# Editing a minibinder against archaemetzincin

The target was archaemetzincin from Flavobacteriales.

Target sequence: MIKWIFLFVVASSCLFGCQKEHKKVSEDTVILVQPFEGMDNALVDTVLTTFQEVYGVKAYAKSAIAIPSYSFVDIKSPRYRADSLIRFLRDSIYPQHANVDHILGLIDEDISTTKYSNFKKKEVKSPSSKYQDWGIYGLGFCPGKTAIVSTHRLKKGTSKENFILRLKKVSCHELGHNFGLPHCPNTNCIMQDAAETIKTIDNVALQLCEACRLKIGLPAK

Starting binder: MEEFDLTEEEVLELVREFVREGRIEDAFELLLAYLLYLAAREGEDAIDQIERIVDRVREIMREEGVPLEKYDIELEGIELEAFHSMMYHFHPQQ

This is the structural model for those sequences.
């Protein structure tokens, strides 16, 4: 029991994000941007370009696919469960593309998840009216092969130019998680913790700090 | 680093011993610690392994005569916690 308790403490320390080294990012890294039905192709092209510019990776897109109907909910409003969408990309799309390292799904519909306060009892965080079907911008594994980003909330209350910038930042943030980057304390880094709020996204430059670049094998700037 | 000191086989053997002794809470604490270790180390690549291990624990509990229906919610919760430890949400701050 002492050995197991000690390991739990060490494991908690290791949960400072993805400390285990994974495949380094390089010009040979291949990203598939997978749009779902209704996505604007100009936005897809924008995301492809920004991945090439920010990460130096190869990126391409496929034709839009149907949104899996089993992911749909209408609890507070029509939404698609982000957890279901990311599992769909993992289970149904990724196996069809042997040469792809990561898939970023793009969806124009609203997406959601559940935030729990107690996993053992499967208790939803209070107030459950907010957290049972909690609207979000994106979801990604860290480290991982798949992520999902929704444009639905990013376009609200802003100019077209700033919406495009938000999309670039959020997409690069989620892809950074796939590469194994945890949240970063540096305020000049798109991986910063507060970058998951719209205010912080609007204020951060579209870049990684030097520490995060080093972690994933990108050249110093 | 780090290494979990036990292999998957050794973890499952200890889980069986705890279950056999009626120490279900101890079995589940060890299981969660190991699954969180896998999630931190492998991320998404550990999903199939995590699902297989949880299913193997269900089998162990049946083999040892433990009424599984008493513990289904907690086992599902352990698996869910491991999955959530490897996922990051982007959300509105309200």
């Amino acid at each position: 029991m002492i050995k197991w308790i000690f390991l739990f403490v060490v494991a908690s320390s290791c949960l400072f994000g993805c400390q285990k080294e994974h495949k380094k990012v390089s010009e040979d890294t291949v990203i598939l941007v997978q749009p779902f039905e209704g996505m604007d192709n100009a936005l897809v092209d924008t995301v492809l370009t920004t991945f090439q510019e920010v990460y130096g990776v190869k990126a391409y897109a496929k034709s839009a696919i149907a949104i899996p109907s089993y992911s749909f909910v209408d609890i507070k409003s029509p939404r698609y469960r982000a957890d279901s969408l990311i599992r769909f990309l993992r289970d149904s799309i990724y196996p069809q593309h042997a040469n792809v390292d990561h898939i970023l799904g793009l969806i124009d519909e609203d997406i959601s998840t559940t935030k729990y306060s107690n996993f053992k009892k499967k208790e939803v965080k209070s107030p459950s009216s907010k957290y049972q079907d909690w609207g979000i911008y994106g979801l990604g594994f860290c480290p991982g092969k798949t992520a999902i980003v929704s444009t639905h909330r990013l376009k609200k209350g802003t100019s077209k130019e700033n919406f495009i910038l938000r999309l670039k930042k959020v997409s690069c943030h989620e892809l950074g998680h796939n590469f194994g980057l945890p949240h970063c304390p540096n305020t000049n880094c798109i991986m910063q913790d507060a970058a998951e709020t719209i205010k912080t996204i609007d204020n951060v430059a579209l870049q990684l700090c030097e520490a995060c670049r080093l972690k994933i094998g990108l050249p110093a700037k | 680093m780090e290494e979990f000191d036990l292999t998957e086989e050794e973890v499952l053997e200890l889980v069986r011993e705890f279950v056999r002794e009626g120490r279900i809470e101890d079995a589940f604490e060890l299981l969660l610690a190991y699954l969180l270790y896998l999630a931190a180390r492998e991320g998404e690549d550990a999903i199939d392994q995590i699902e297989r291990i949880v299913d193997r624990v269900r089998e162990i509990m049946r083999e040892e005569g433990v009424p599984l229906e008493k513990y289904d919610i907690e086992l599902e919760g352990i698996e869910l916690e491991a999955f959530h430890s490897m996922m990051y949400h982007f959300h509105p701050q309200q």

All structures and binding changes here were predicted computationally, not measured at the bench.

## Variant 1

The first edit put valine in place of Glu81, which rested against the target's Phe119 from the binder's fourth helix. The binding prediction was a large loss, and the starting design remained the current lead. No reliable complex emerged. Valine branches at its beta carbon, which may have unsettled the helix.

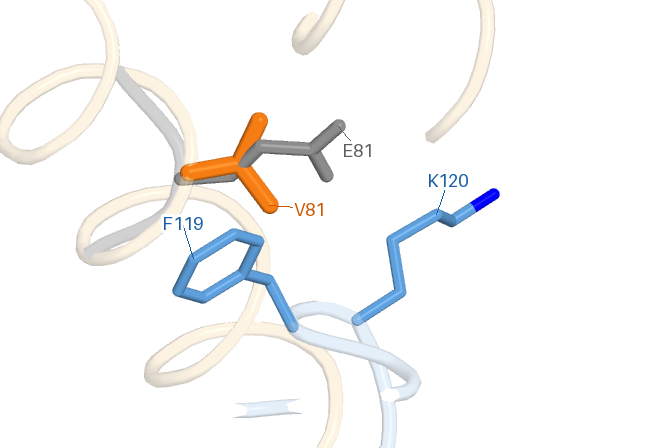
Valine in place of Glu81 near the target's Phe119 and Lys120, with the old side chain gray, the new one orange and target residues blue. In every panel, a dashed line is a polar contact in that particular model; a bond that most other predictions lack is treated as absent in the text.

## Variant 2

This variant combined isoleucine in place of Glu81 with asparagine in place of His84, which lay against the target's Tyr116 and Phe119. Its predicted affinity sank far below the current lead's. The binder could not be placed with confidence. Helix branching and the loss of histidine's ring were both plausible causes, but could not be separated here.

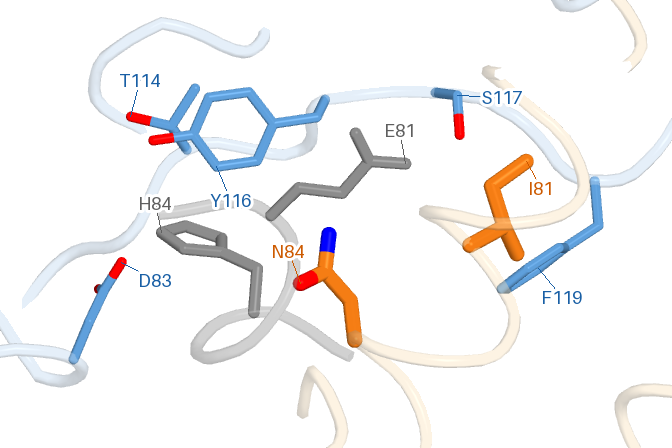
Isoleucine in place of Glu81 and asparagine in place of His84, near the target's Tyr116 and Phe119.

## Variant 3

Next came proline in place of Leu80, another fourth-helix residue touching the target's Tyr116 and Phe119. The computed consequence was greatly weakened binding. The docking became uncertain, probably because proline both removed leucine's hydrophobic surface and interrupted the helix's hydrogen bonding.

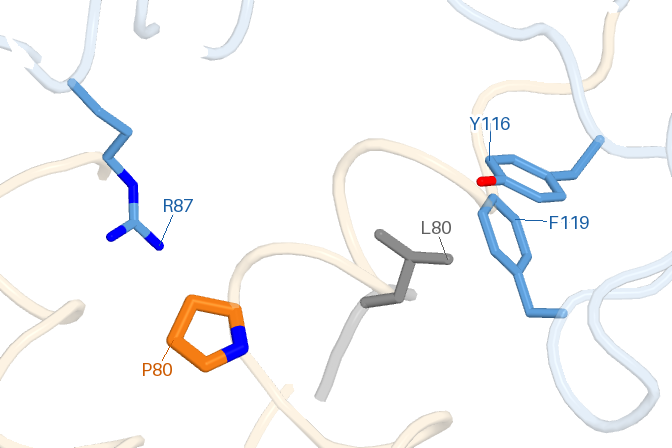
Proline in place of Leu80, overlaid on the earlier pose near the target's Tyr116 and Phe119.

## Variant 4

The edit was isoleucine in place of Phe90, on the binder's strand. The phenylalanine made backbone hydrogen bonds to the target's Tyr137 and Gly138 and nestled among Tyr137, Val170, His173 and Ile201. The prediction was a gain, and this variant became the current lead.

Isoleucine kept those contacts and added the target's Glu196 and Thr197. Elsewhere, binder Glu25 formed a salt bridge with target Lys120, while binder His91 left target Ile136. A compact, beta-branched side chain likely suited both the pocket and the strand.

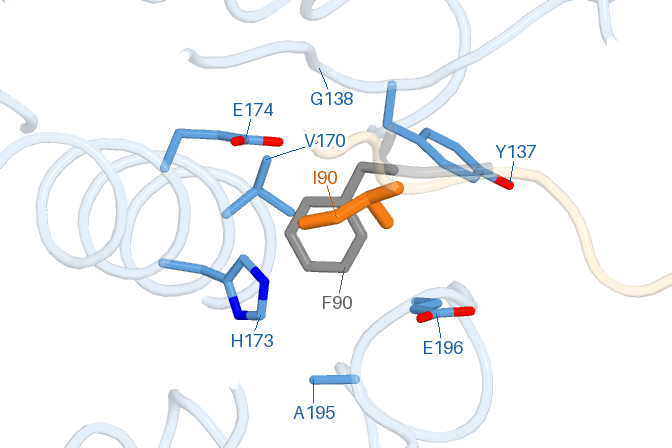
Isoleucine in place of Phe90 among the target's Tyr137, Val170, His173 and Glu196.

## Variant 5

This variant carried lysine in place of Glu74, a fourth-helix residue salt-bridged to the target's Lys120. Modelled affinity fell well below the current lead's. No dependable binding mode remained, presumably because the edit turned an attraction into repulsion between two lysines.

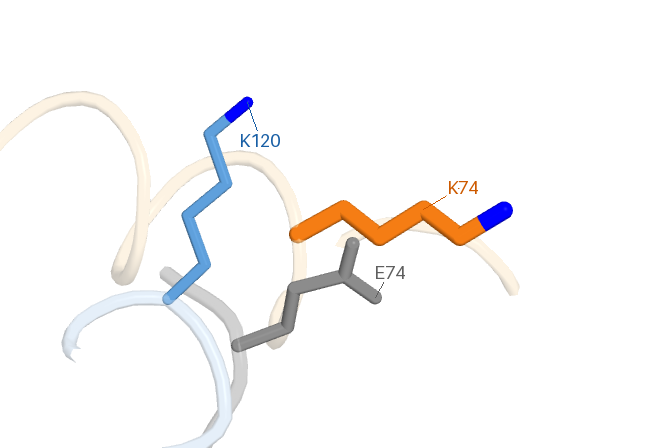
Lysine in place of Glu74 beside the target's Lys120.

## Variant 6

The pocket lined by the target's Tyr137, Val170, His173 and Ile201 now received tyrosine in place of Ile90. The predicted result was weaker binding, so isoleucine stayed. Tyrosine preserved the backbone bonds but traded the target's Glu196 and Thr197 for Ala194, and binder Gln94 met target Lys130. With both aromatics trailing isoleucine, the pocket seemed to prefer less bulk.

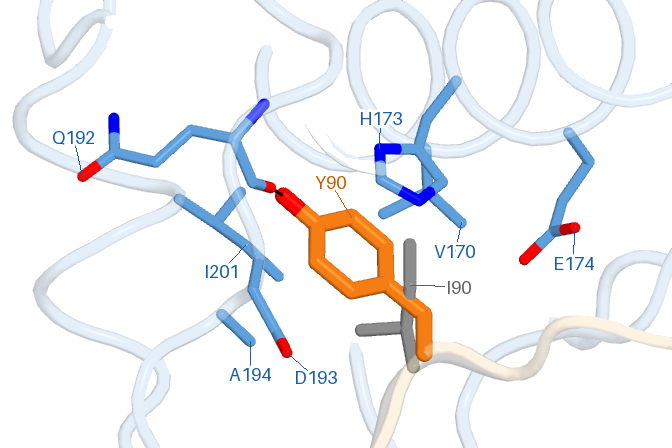
Tyrosine in place of Ile90 near the target's Val170, His173, Ala194 and Ile201.

## Variant 7

The second helix took proline in place of Ala40, which only grazed the target's Gly17 and Gln19. The computed verdict was a heavy loss. The complex had no trustworthy arrangement, and with so little direct contact at stake, distortion of the helix was the likelier cause.

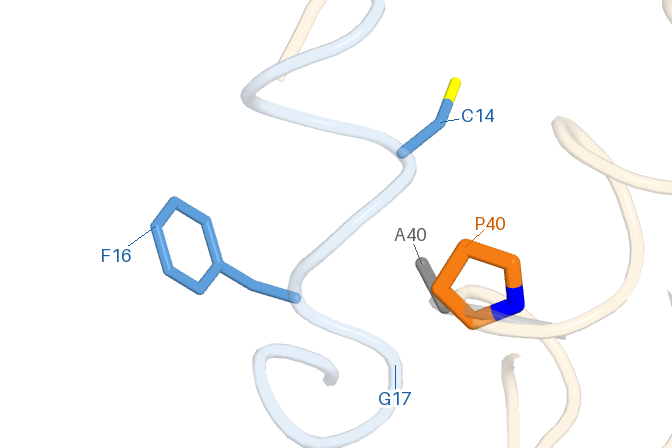
Proline in place of Ala40 near the target's Cys14, Phe16 and Gly17.

## Variant 8

At the binder's C-terminus, the edit was glutamate in place of Gln94, which had a backbone hydrogen bond with the target's Lys130. Predicted affinity rose, making this the current lead. The glutamate only brushed the target's Lys130, Tyr131 and Trp134, so direct contacts did not explain the gain. Attraction to the nearby target lysines may have contributed.

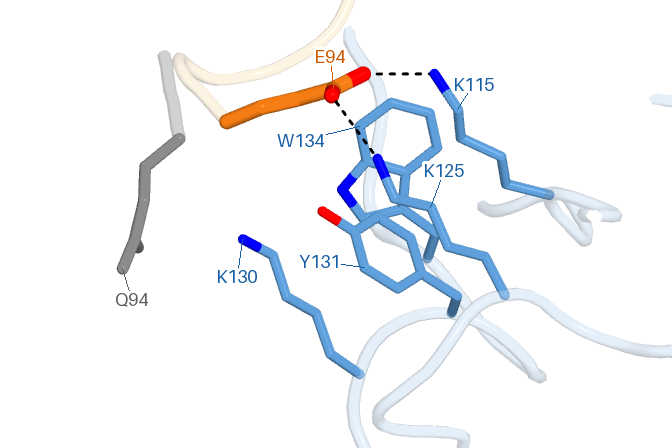
Glutamate in place of Gln94 near the target's Lys115, Lys125, Lys130 and Trp134.

## Variant 9

This variant had glutamine in place of Glu29, a second-helix residue in marginal contact with the target's Trp4. The expected consequence was preserved binding, and the edit was not kept. Glutamine made no persistent contact, suggesting that the charge mattered little here.

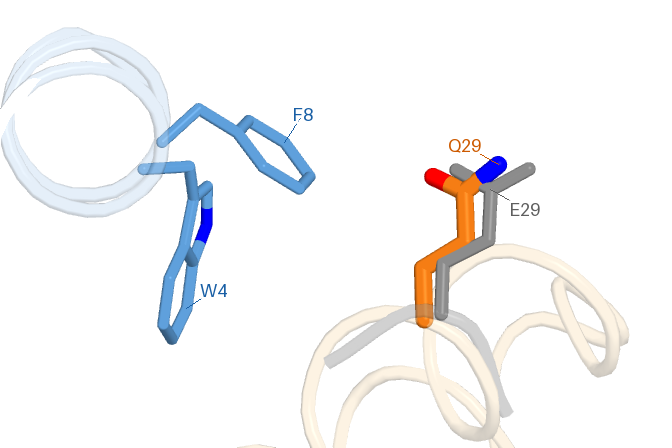
Glutamine in place of Glu29 near the target's Trp4 and Phe8.

## Variant 10

The same helix received valine in place of Tyr37, which had no stable partner on the target. The prediction was essentially no change, and the current lead stood. Valine found no partner either, consistent with a position that contributed little to the interface.

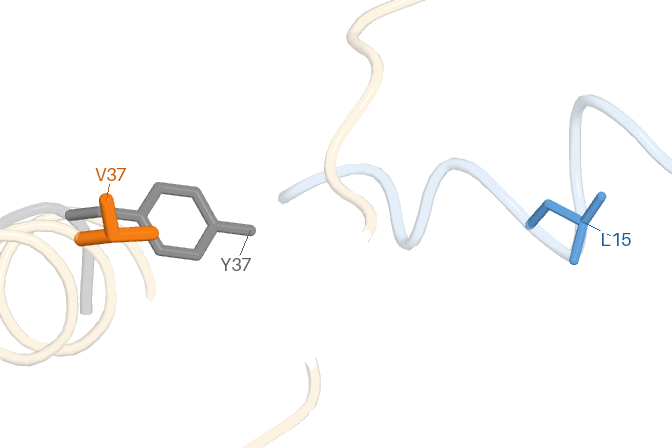
Valine in place of Tyr37 near the target's Leu15.

## Variant 11

Isoleucine in place of Glu81, against the target's Phe119, was now tried alone. Computed affinity dropped below the current lead's. Isoleucine still touched Phe119, but binder His84 lost target Tyr116, binder Ile90 lost target Thr197, and binder Asp48 approached the target's like-charged Asp91. As with valine, branching may have disturbed the helix.

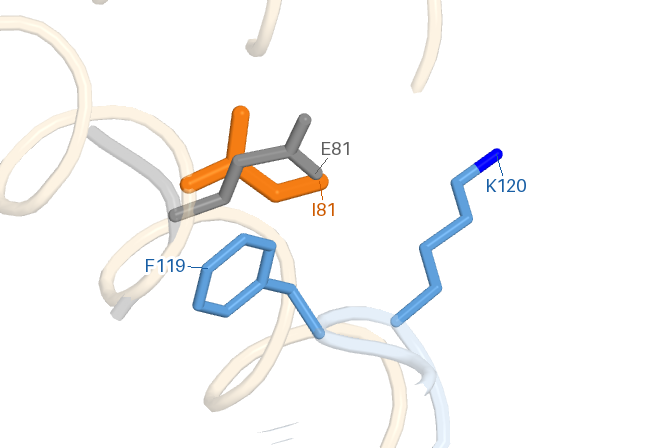
Isoleucine in place of Glu81 near the target's Phe119 and Lys120.

## Variant 12

The position facing the target's Phe119 next took methionine in place of Glu81. Binding was predicted to hold about level, and glutamate was retained. Methionine maintained the Phe119 contact. The position therefore appeared to need a long, helix-friendly side chain without beta branching more than it needed a charge.

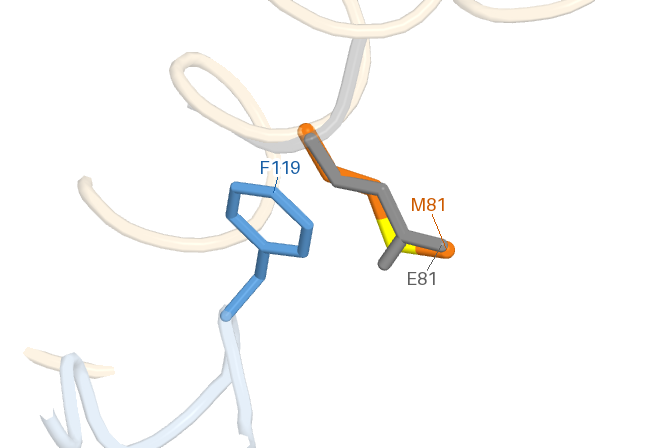
Methionine in place of Glu81 beside the target's Phe119.

## Variant 13

This edit put leucine in place of Glu94, which lightly touched the target's Lys130, Tyr131 and Trp134. The modelled outcome was a severe loss. The binder no longer had a well-defined placement. A hydrophobic residue was probably a poor match for these lysine-rich surroundings, though such light contacts hardly explained the size of the drop.

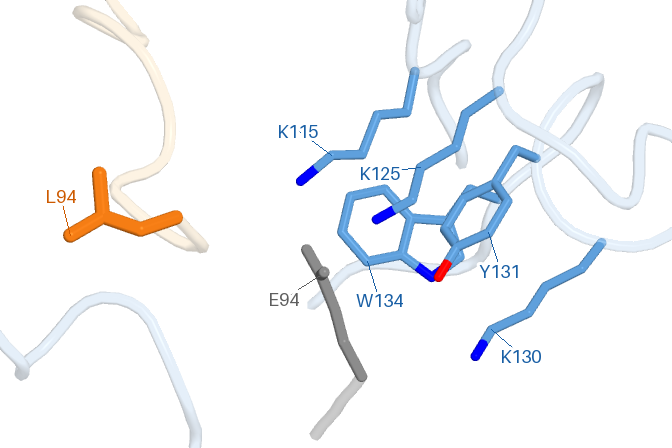
Leucine in place of Glu94, overlaid on the earlier pose near the target's Lys115, Lys125 and Lys130.

## Variant 14

The loop between the second and third helices took alanine in place of Gly43, which skimmed the target's Cys142 and Pro143. Predicted affinity ended far beneath the current lead's. No convincing pose was found. The turn may have needed a backbone conformation that glycine adopts easily, or lacked room for a methyl group.

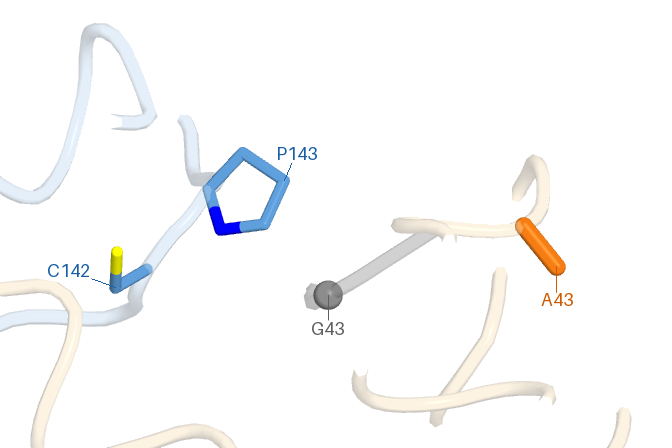
Alanine in place of Gly43, overlaid on the earlier pose beside the target's Cys142 and Pro143.

## Variant 15

Two edits came together: serine in place of Asp26, at the fringe of the target's Trp4, and proline in place of Met87, a strand residue lying on the target's Ile86, Leu139 and Phe141. The computed effect was much weaker binding. The binder's position became unreliable. Proline could have disrupted both strand pairing and hydrophobic packing, but neither edit was tested alone.

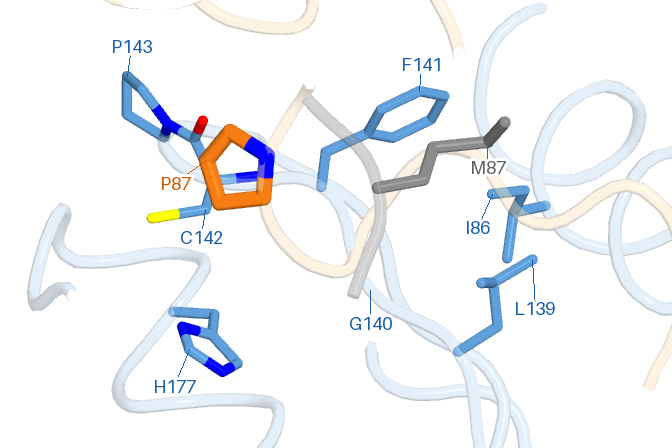
Proline in place of Met87, overlaid on the earlier pose near the target's Ile86, Leu139 and Phe141.

## Variant 16

This variant paired leucine in place of Phe4 with serine in place of His89. Phe4, in the N-terminal loop, glanced off the target's Ala11 and Leu15, while His89, on the strand, pressed against the target's Trp134, Ile136 and Leu139. The forecast was a gain, and both edits entered the current lead.

Leu4 settled on the target's Val9, while Ser89 made only faint contacts, including the target's Ile136 and Leu139. Binder Met1, His91 and Glu94 picked up target Lys20, Ile136 and Lys115, respectively, though binder Ile90 lost target Thr197. Serine may have made room for the tail to settle, but the credit could not be divided between the edits.

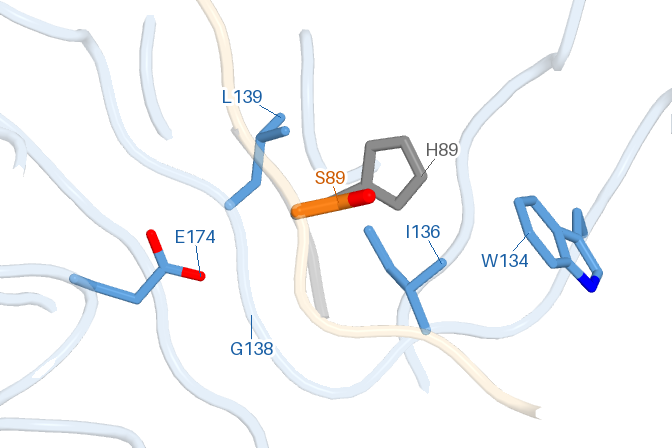
Serine in place of His89 near the target's Trp134, Ile136 and Leu139.

## Variant 17

The edits were leucine in place of Ile47 and isoleucine in place of Glu94. From the third helix, Ile47 contacted the target's Arg87, Arg90 and Phe141. Glu94 by now touched the target's Trp134 and formed salt bridges with its Lys115 and Lys125. Modelled affinity fell steeply, and neither edit was kept.

Leu47 lost the target's Phe141, and Ile94 merely grazed its Lys130. Binder Met1 and Glu44 also lost their packing against target Lys20 and Thr146, respectively. The missing salt bridges were a likely cause, echoing variant 13, though Leu47 may have contributed.

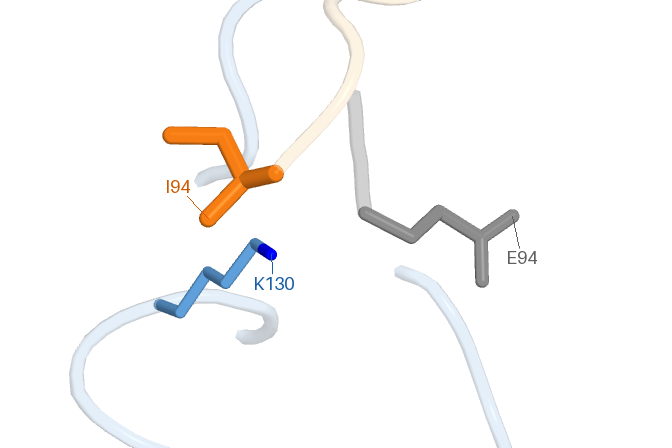
Isoleucine in place of Glu94 near the target's Lys130, with the earlier binder overlaid on the new pose.

## What the target favors

The best design was variant 16, carrying Leu4, Ser89, Ile90 and Glu94, and it was predicted to bind far better than the starting binder.

Final sequence: MEELDLTEEEVLELVREFVREGRIEDAFELLLAYLLYLAAREGEDAIDQIERIVDRVREIMREEGVPLEKYDIELEGIELEAFHSMMYSIHPQE

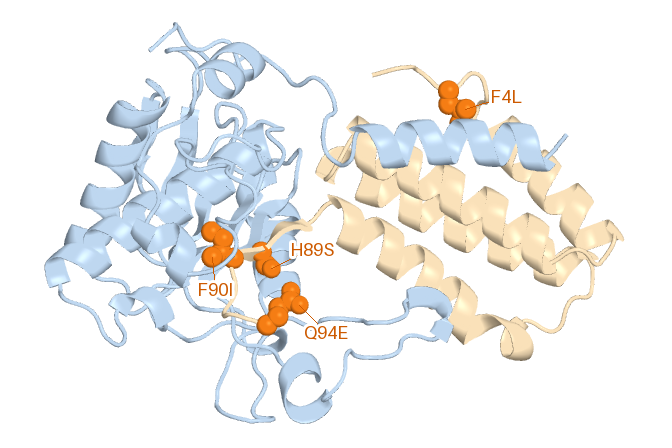
The final complex, with the target pale blue, the binder pale orange and side chains that differ from the start as orange spheres.

The predictions favored a binder strand paired with the target's backbone at Tyr137, Gly138 and Gly140, with binder Met87 covering target Leu139 and Phe141. At binder position 90, compact isoleucine was preferred to either aromatic tried. Leu4 and Ser89 were supported only as a pair.

They also favored acids facing the target's basic residues: binder Glu74 opposite Lys120, and binder Glu94 opposite Lys115 and Lys125. The binder's Asp45, Asp48, Glu51 and Glu76 made further salt bridges, though none was tested. The target's Tyr116 and Phe119 were covered by binder Leu80 and His84, with glutamate or methionine serving about equally at 81.

Binder positions 29 and 37 tolerated the edits tried. The predictions argued against proline in the helices and probably the strand, beta branching at 81, a positive charge at 74, a hydrophobic residue at 94, and even a small side chain in place of Gly43.